Interviewer: The nanobody covers a patch of strands and adjoining loops on a gamma-butyrobetaine hydroxylase-like N-terminal domain-containing protein from an Acidobacteriota bacterium.

The target is: MKPARIEIFPSGELGIVWEDGHESFYPGKDLRCQCRCALCVDEATGRKILDDARVPGDVRPARADPVGNYGINIAFSDGHSTGIYANRWLREHCPCGGPH

The starting binder is: DVQLVESGGGLVQAGGSLRLSCAASGFTFSNYAMYWGRQAPGKGREWVSGIMPRSGRTAYASSVKGRFTISRDNAKNTLYLQMNNLKPEDTALYYCVKEKSDGAPPISLYEDDYYWGQGTQVTVSS

In silico complex, binder last:
């Protein structure tokens, strides 16, 4: 399932309108703390490198760009821009609490 | 031809309430997130609130959270802003806002990536 639209809210949320009409609404700090890039997760062991306590409390998405047909790259206000979030991962981790 | 027409502004005493409306046309309203922005005299434009197309999820600037409520009626193509407990610092020209991109990432916060209406004036006297 692919995003049809991506919304960036200055209060720090990222919204996704999916092609099937479902909507997801993510706190930006949660997304930032779940980044799986090589700076945030050790590729060899899979262990988290990123210390969530060092991520600014007001961190927010600043830009979102598609990556192929499978994900989006999210650049954050703390300068971190290397994370790629798979569309499937985003859909599966939608915080809406309802059916997906 | 996107058109956004704001109404409901006026002069109100501090502590009072107003409800702004925005009539939208030229696009499928129910497919898009919508926003309110404002511009106080001598200042730059400020984001106030946003609402997702259908889910009812909303976001607010910290200066208005708890006092303002954004809502929409997709059957009437209308966006609303209920403003309660108004303060003199809320005095501004209030704008209905739609993003220009028709679903194509990347999405940015640049003002040039948004359609802004003509605005409706809200003046809060002390």
């Amino acid at each position: 399932m692919k995003p049809a639209r991506i919304e960036i809210f200055p209060s720090g949320e990222l919204g996704i309108v999916w092609e099937d009409g479902h909507e997801s609404f993510y706190p930006g700090k949660d997304l930032r703390c779940q980044c799986r890039c090589a700076l945030c997760v050790d590729e060899a062991t899979g262990r988290k490198i990123l210390d969530d306590a060092r991520v600014p409390g007001d961190v927010r998405p600043a830009r979102a760009d598609p990556v192929g047909n499978y994900g989006i790259n999210i650049a954050f206000s703390d300068g971190h821009s290397t994370g790629i979030y798979a569309n499937r991962w985003l859909r599966e981790h939608c915080p809406c609490g309802g059916p997906h | 031809d996107v058109q956004l027409v704001e109404s409901g502004g006026g002069l109100v005493q501090a502590g009072g309430s107003l409800r702004l409306s925005c009539a939208a046309s030229g696009f499928t309203f129910s497919n898009y997130a919508m926003y309110w922005g404002r511009q106080a005299p001598g200042k730059g434009r400020e984001w106030v609130s946003g609402i997702m197309p259908r889910s009812g999820r909303t976001a607010y600037a910290s200066s208005v959270k708890g006092r303002f409520t954004i809502s929409r009626d997709n059957a009437k193509n209308t966006l609303y802003l209920q403003m309660n407990n108004l303060k003199p610092e809320d005095t501004a020209l209030y704008y209905c806002v739609k993003e220009k991109s028709d679903g194509a990432p990347p999405i940015s916060l640049y003002e040039d990536d948004y359609y802004w209406g003509q605005g409706t004036q809200v003046t809060v006297s002390s």

How do they meet?

Designer: Every structure and outcome here is computed, and none comes from an assay. Numbering runs sequentially along each chain, without an antibody scheme. The binder's CDR1 loop meets target R5 and E7, CDR2 covers target F9, E23 and F25, and CDR3 lies along target I6, I8 and P66.

Interviewer: Does Y32E/S55N/S101Q/G103V in the binder sacrifice binding strength?

Designer: Yes, predicted strength drops. E32 gains a salt bridge with target R5, and Q101 rests against that arginine. However, N55 loses serine's side-chain hydrogen bond to target E23, which may help outweigh those gains.

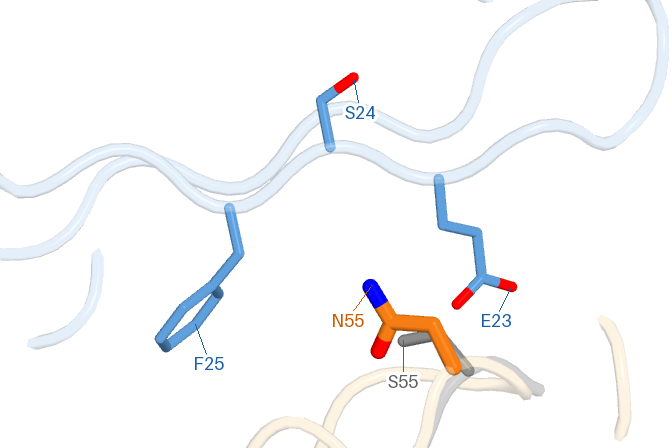
S55N beside target E23, S24 and F25, with the old side chain gray, the new one orange and target residues blue. Only one of the repeated predictions is pictured each time, with dashes for its possible hydrogen bonds; a bond that most other predictions lack is treated as absent in the text.

Interviewer: Is binding lost with R54K/A59I/G103D?

Designer: Yes, predicted binding declines sharply, with no reliable placement of the binder. A59 sits against target F9, where branched isoleucine might crowd the fit, but no new contacts are available to confirm that.

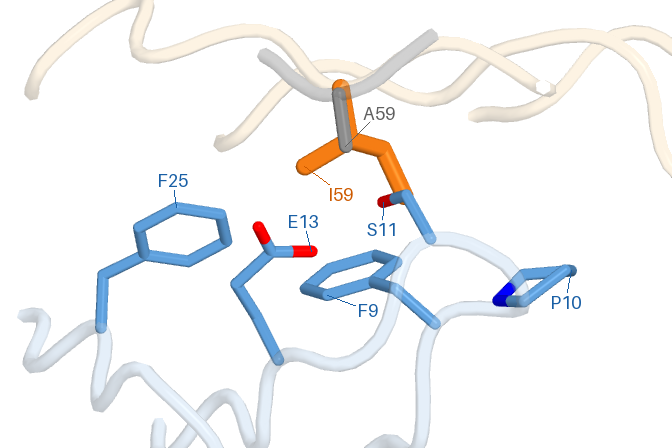
A59I with target F9, E13 and F25.

Interviewer: Does Y32N/A33V/R54L/S55T compromise binding relative to the parent sequence?

Designer: Yes, severely, in the prediction. L54 and T55 preserve the hydrogen bonds to target E23. Likelier costs are N32 nearly letting go of target R5, or the bulkier V33 pressing against target E7 and F9.

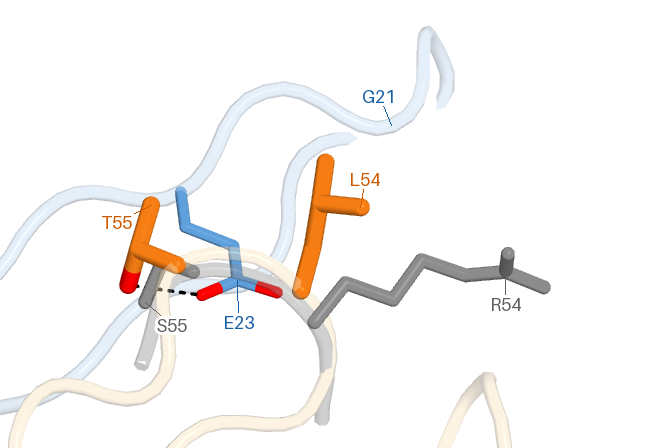
S55T and R54L near target G21 and E23.

Interviewer: Would the binder bind better or worse after A59R/P105Y?

Designer: Much worse, the prediction says. R59 gains a salt bridge to target E13, but Y105 lacks proline's contact with target I6, and binder N31 loses its backbone hydrogen bond to target R5.

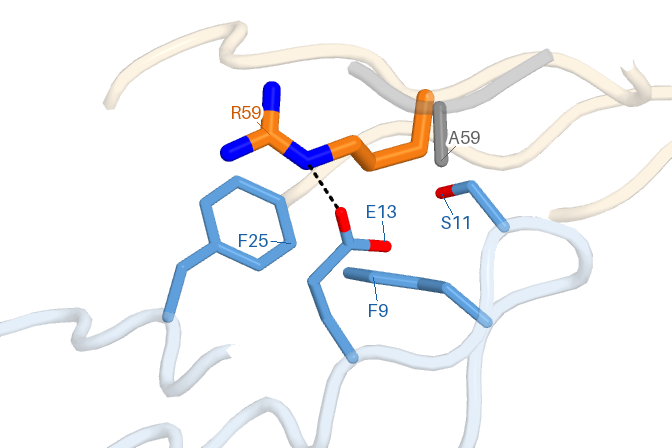
A59R among target F9, S11, E13 and F25.

Interviewer: Does R54K/E99R/P105Y sacrifice strength?

Designer: No, predicted strength improves, and this becomes the parent sequence. E99R replaces a like-charge pairing with target E7 by a salt bridge. Y105 now spreads over target I6, A64, D65, P66 and I72, while K54 keeps the backbone bond to target E23. Relieved repulsion and broader packing plausibly both help.

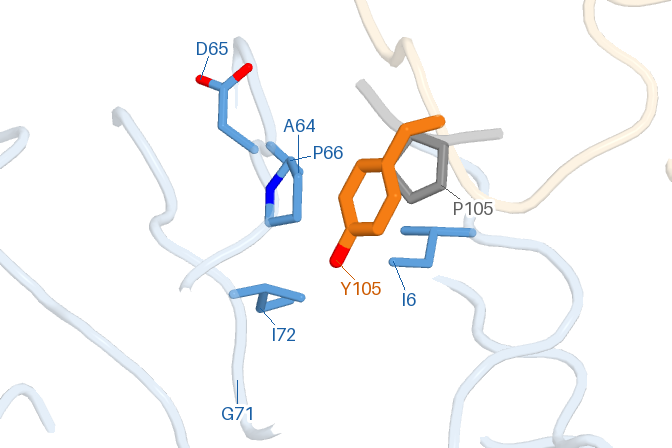
P105Y with target I6, A64, D65, P66 and I72.

Interviewer: Is binding lost with R57Y/A104E?

Designer: No, it's predicted to hold. Tyrosine takes arginine's place against target F25. E104 gives up alanine's contacts with target P3, A4 and I6, and binder R99 loses its salt bridge. The contacts don't explain why this costs so little.

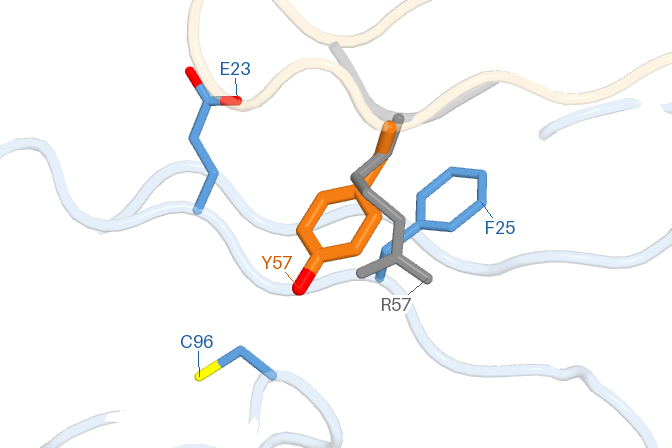
R57Y near target E23 and F25.

Interviewer: Does N31M/K54S compromise binding?

Designer: No, it roughly matches the parent sequence in the prediction, so neither substitution is kept. M31 adds contact with target R5. Position 54 bonds to target E23 through its backbone, which serine supplies equally well.

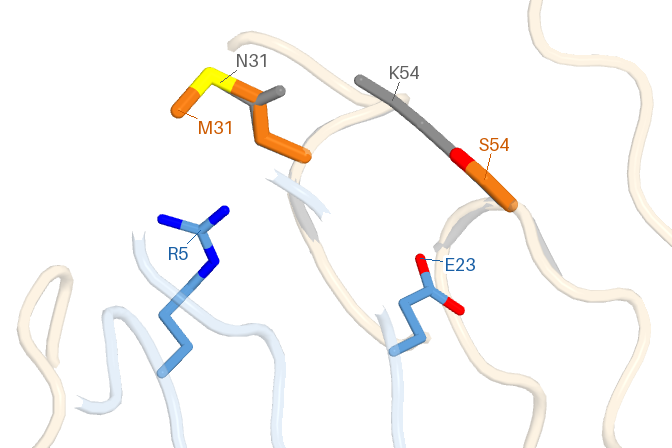
K54S and N31M with target R5 and E23.

Interviewer: Is binding better or worse after T28S/N31G/A59R?

Designer: Far worse, as modelled. Positions 28 and 31 have little target contact before or after. R59 again pairs with target E13, but binder S55 and A104 lose packing against target E23 and I6, respectively. A new salt bridge evidently guarantees nothing.

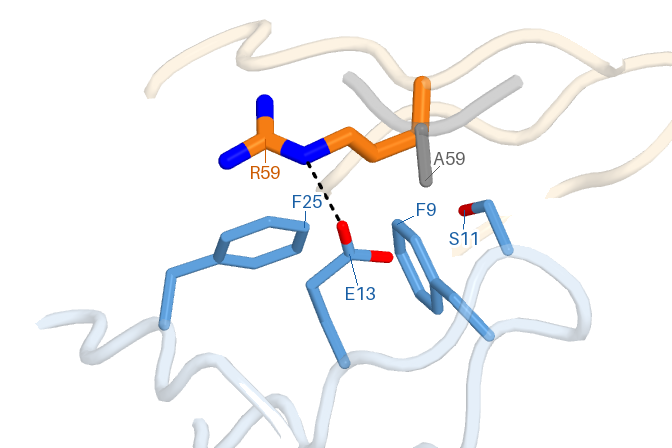
A59R beside target F9, E13 and F25.

Interviewer: Does A33N/Y35W/P53N/S55L sacrifice strength?

Designer: Yes, predicted strength collapses, and no dependable complex emerges. In the parent sequence, A33 and Y35 meet target E7, while P53 and S55 meet target E23. Removing two hydrogen-bonding hydroxyls while adding bulk may disrupt both sites.

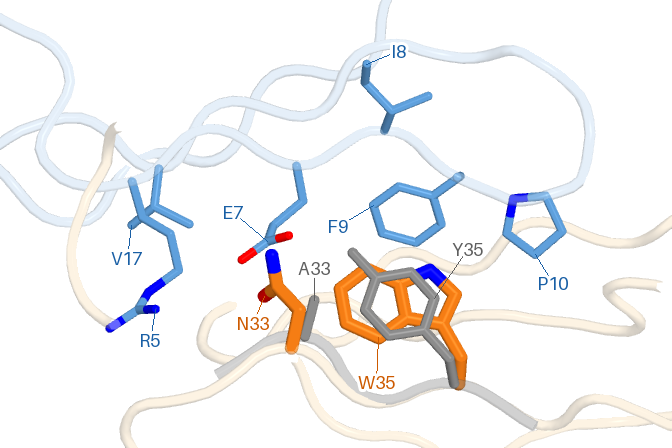
Y35W and A33N near target E7 and F9.

Interviewer: Is binding lost with Y32L/Y105D/L109G?

Designer: Yes, computed binding declines. L32 loses tyrosine's hydrogen bond to target R5. Short, charged D105 only grazes target A64 and P66, probably a poor match for that largely nonpolar patch. G109 trades packing against target I8 for a backbone bond with target A62.

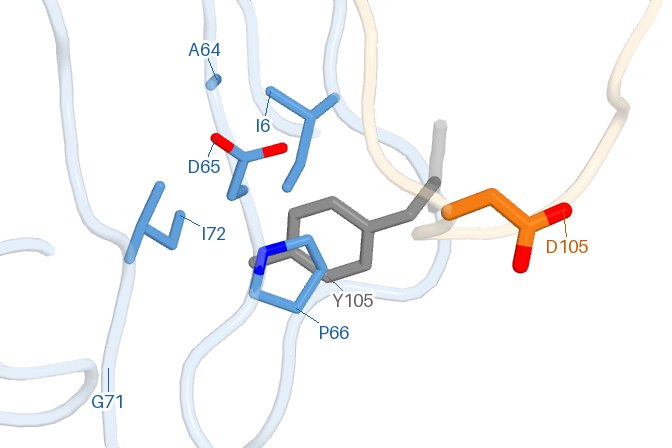
Y105D with target I6, A64, P66 and I72.

Interviewer: Does Y35Q/R99Y compromise binding?

Designer: No, predicted binding is about level. Both the hydrogen bond and the salt bridge to target E7 disappear, while binder W47 gains contact with target F9 and S11. Perhaps avoiding a negative charge at 99 matters more than supplying a positive one.

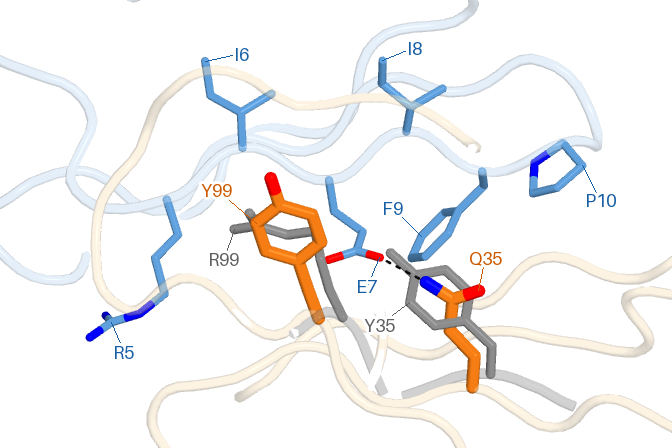
Y35Q and R99Y near target R5, E7 and F9.

Interviewer: Would K54R/R99K/Y105K/S108T bind better or worse?

Designer: Neither, it's expected to be similar. K99 retains the salt bridge to target E7, and R54 the backbone bond to target E23. K105 surrenders tyrosine's broad packing, and T108 makes no lasting contact. New contacts from binder W47, M52 and P106 may compensate.

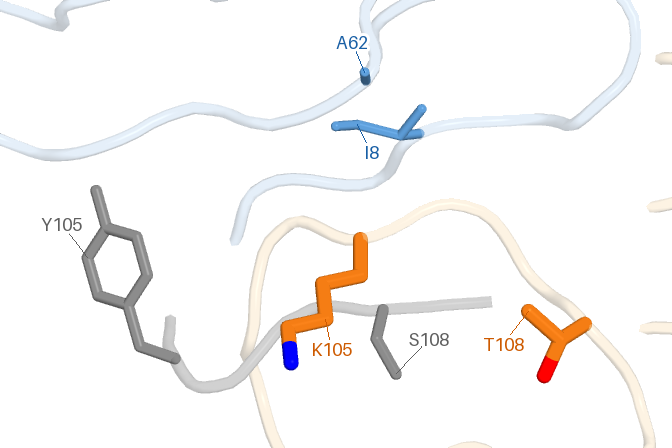
Y105K and S108T near target I8 and A62, with the old binder laid onto the new pose.

Interviewer: Does P53S/S108A sacrifice strength?

Designer: Yes, the variant is predicted to be weaker. S53 gains a hydrogen bond to target E23 but loses proline's packing against target V17 and E23. Since binder S108 has little contact to lose, the missing rigid ring is the likelier cause.

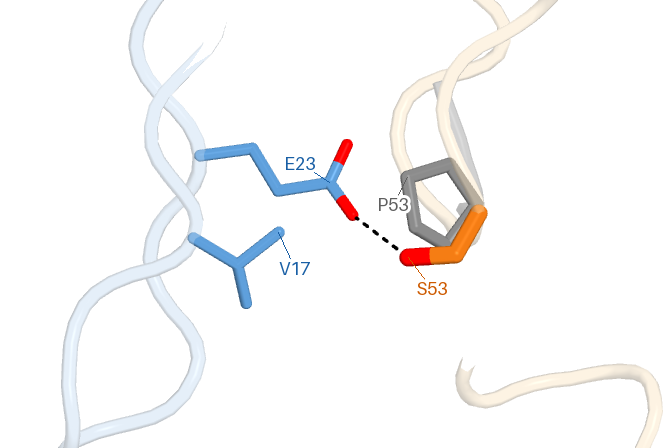
P53S beside target V17 and E23.

Interviewer: Is binding lost with A59I/I107W/S108Y?

Designer: Yes, predicted binding falls steeply, and the binder's position becomes uncertain. I107 normally nestles among target I6, I8 and A64, where tryptophan may not fit. A59I is also suspect, since both variants carrying it lack a credible placement.

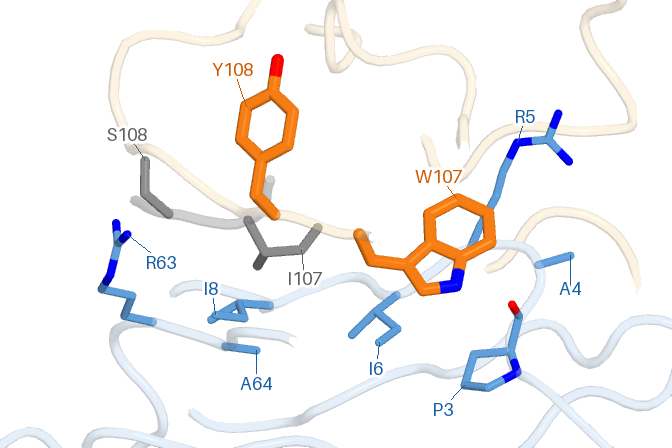
I107W and S108Y near target I6, I8, R63 and A64, with the variant laid onto the earlier design's pose.

Interviewer: Does T28S/R57Q/A59R/I107V compromise binding?

Designer: No, it's a predicted improvement, and all four substitutions enter the parent sequence. Smaller V107 keeps isoleucine's packing and adds a backbone hydrogen bond with target A64. Q57 stays against target F25, R59 pairs with target E13, and S28 remains off the interface. Both earlier A59R variants retain binder R57, so removing that nearby positive charge may help, though no variant isolates this.

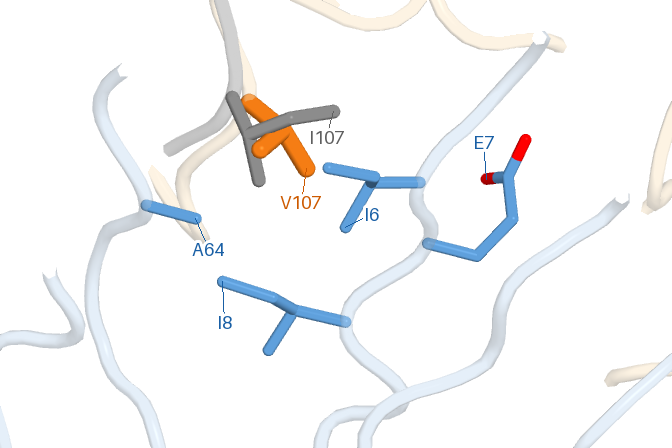
I107V among target I6, E7, I8 and A64.

Interviewer: Is binding better or worse after Y32Q/Y105I?

Designer: Worse, by the prediction. I105 touches the same target residues as tyrosine, while Q32 exchanges packing against target R5 for a hydrogen bond. Binder P53 and K54 also lose their hold on target E23, so the cost may extend beyond the substituted sites.

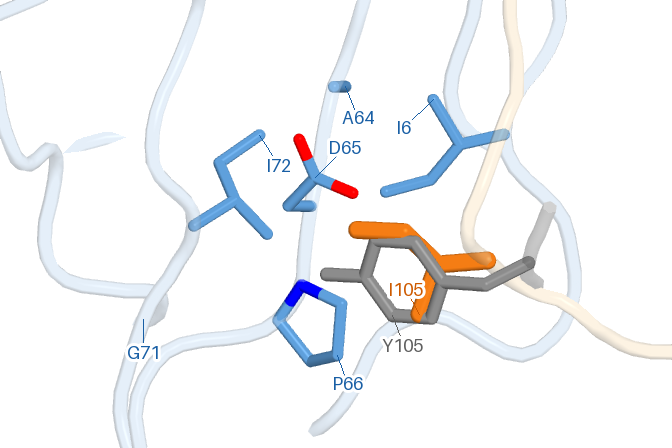
Y105I with target I6, A64, D65, P66 and I72.

Interviewer: Does D102I/S108Y sacrifice strength?

Designer: Yes, a great deal of predicted strength. I102 loses the backbone bond to target R5. Serine 108 lies against target R63, whereas tyrosine reaches the patch around target I6 and P66, and the binder shifts. It may be competing with binder Y105 for that space.

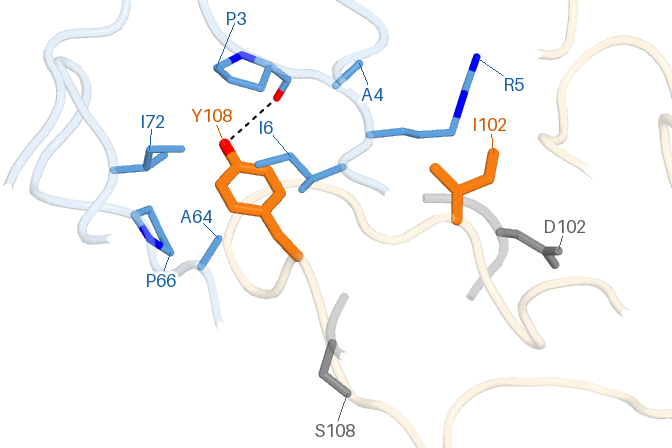
S108Y and D102I near target P3, R5, I6 and P66, with the old binder laid onto the new pose.

Interviewer: Is binding lost with Y32F/G50H/Q57V/G103S?

Designer: Yes, modelled binding drops heavily. F32 and V57 keep their partners, and S103 still just brushes target R5. H50, however, now leans on target F9 while binder R59 loses that contact, suggesting that glycine leaves useful room.

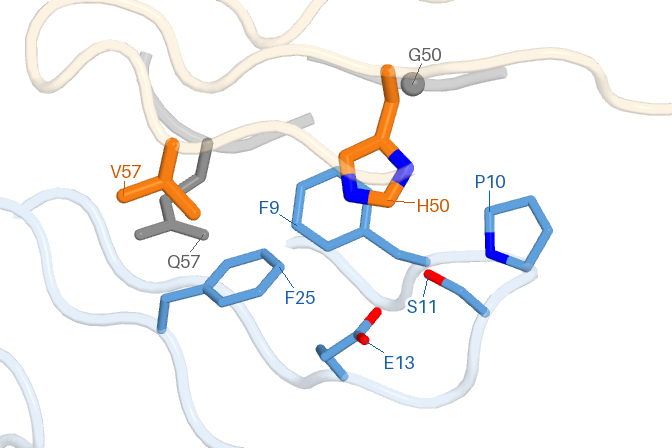
G50H and Q57V with target F9, E13 and F25.

Interviewer: Does N31G/D113L compromise binding?

Designer: No, predicted binding improves, and both substitutions are kept. G31 preserves the backbone hydrogen bond to target R5, which needs no side chain. Position 113 has no stable target contact either way, so the contacts leave this gain unexplained.

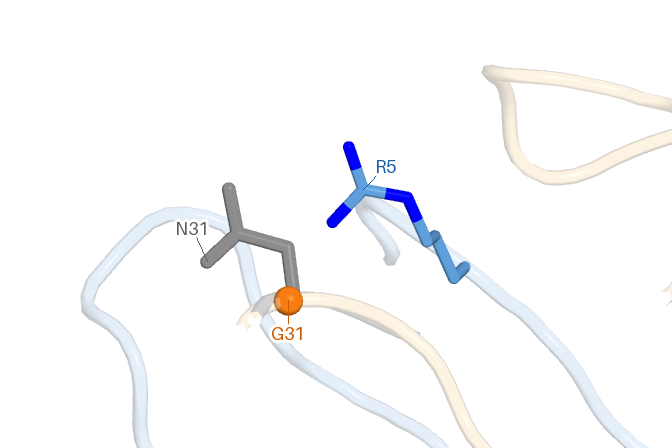
N31G beside target R5.

Interviewer: Which design comes out best overall?

Designer: The one carrying T28S/N31G/R54K/R57Q/A59R/E99R/P105Y/I107V/D113L. It is predicted to bind far better than the start, with a confidently modelled interface.

Its sequence is: DVQLVESGGGLVQAGGSLRLSCAASGFSFSGYAMYWGRQAPGKGREWVSGIMPKSGQTRYASSVKGRFTISRDNAKNTLYLQMNNLKPEDTALYYCVKRKSDGAYPVSLYEDLYYWGQGTQVTVSS

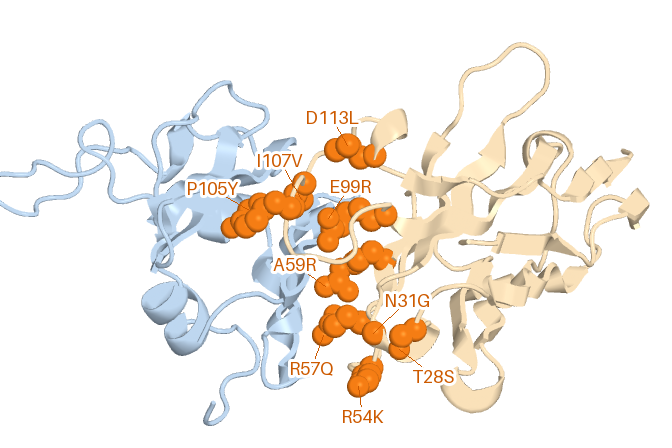
The final complex, with the target pale blue, the binder pale orange and side chains that differ from the start as orange spheres.

Interviewer: So what does this target want from a binder?

Designer: The predictions favor binder Y32 against target R5, and rigid P53 with small, hydroxyl-bearing S55 at target E23. Binder Y35 and M52 cover target F9. Position 99 suits a positive or neutral side chain facing target E7, and R59 at target E13 is favored in the variant that also brings Q57 and V107. Around target I6 and A64, they favor compact, nonpolar V107 and the broad ring of Y105, although one variant tolerates lysine at 105.

They disfavor replacing binder Y32, P53, S55 or G103, enlarging A33 or G50, acids at 99 or 105, isoleucine at 59, and large aromatics at 107 or 108. Because the substitutions come in groups, each preference remains an inference.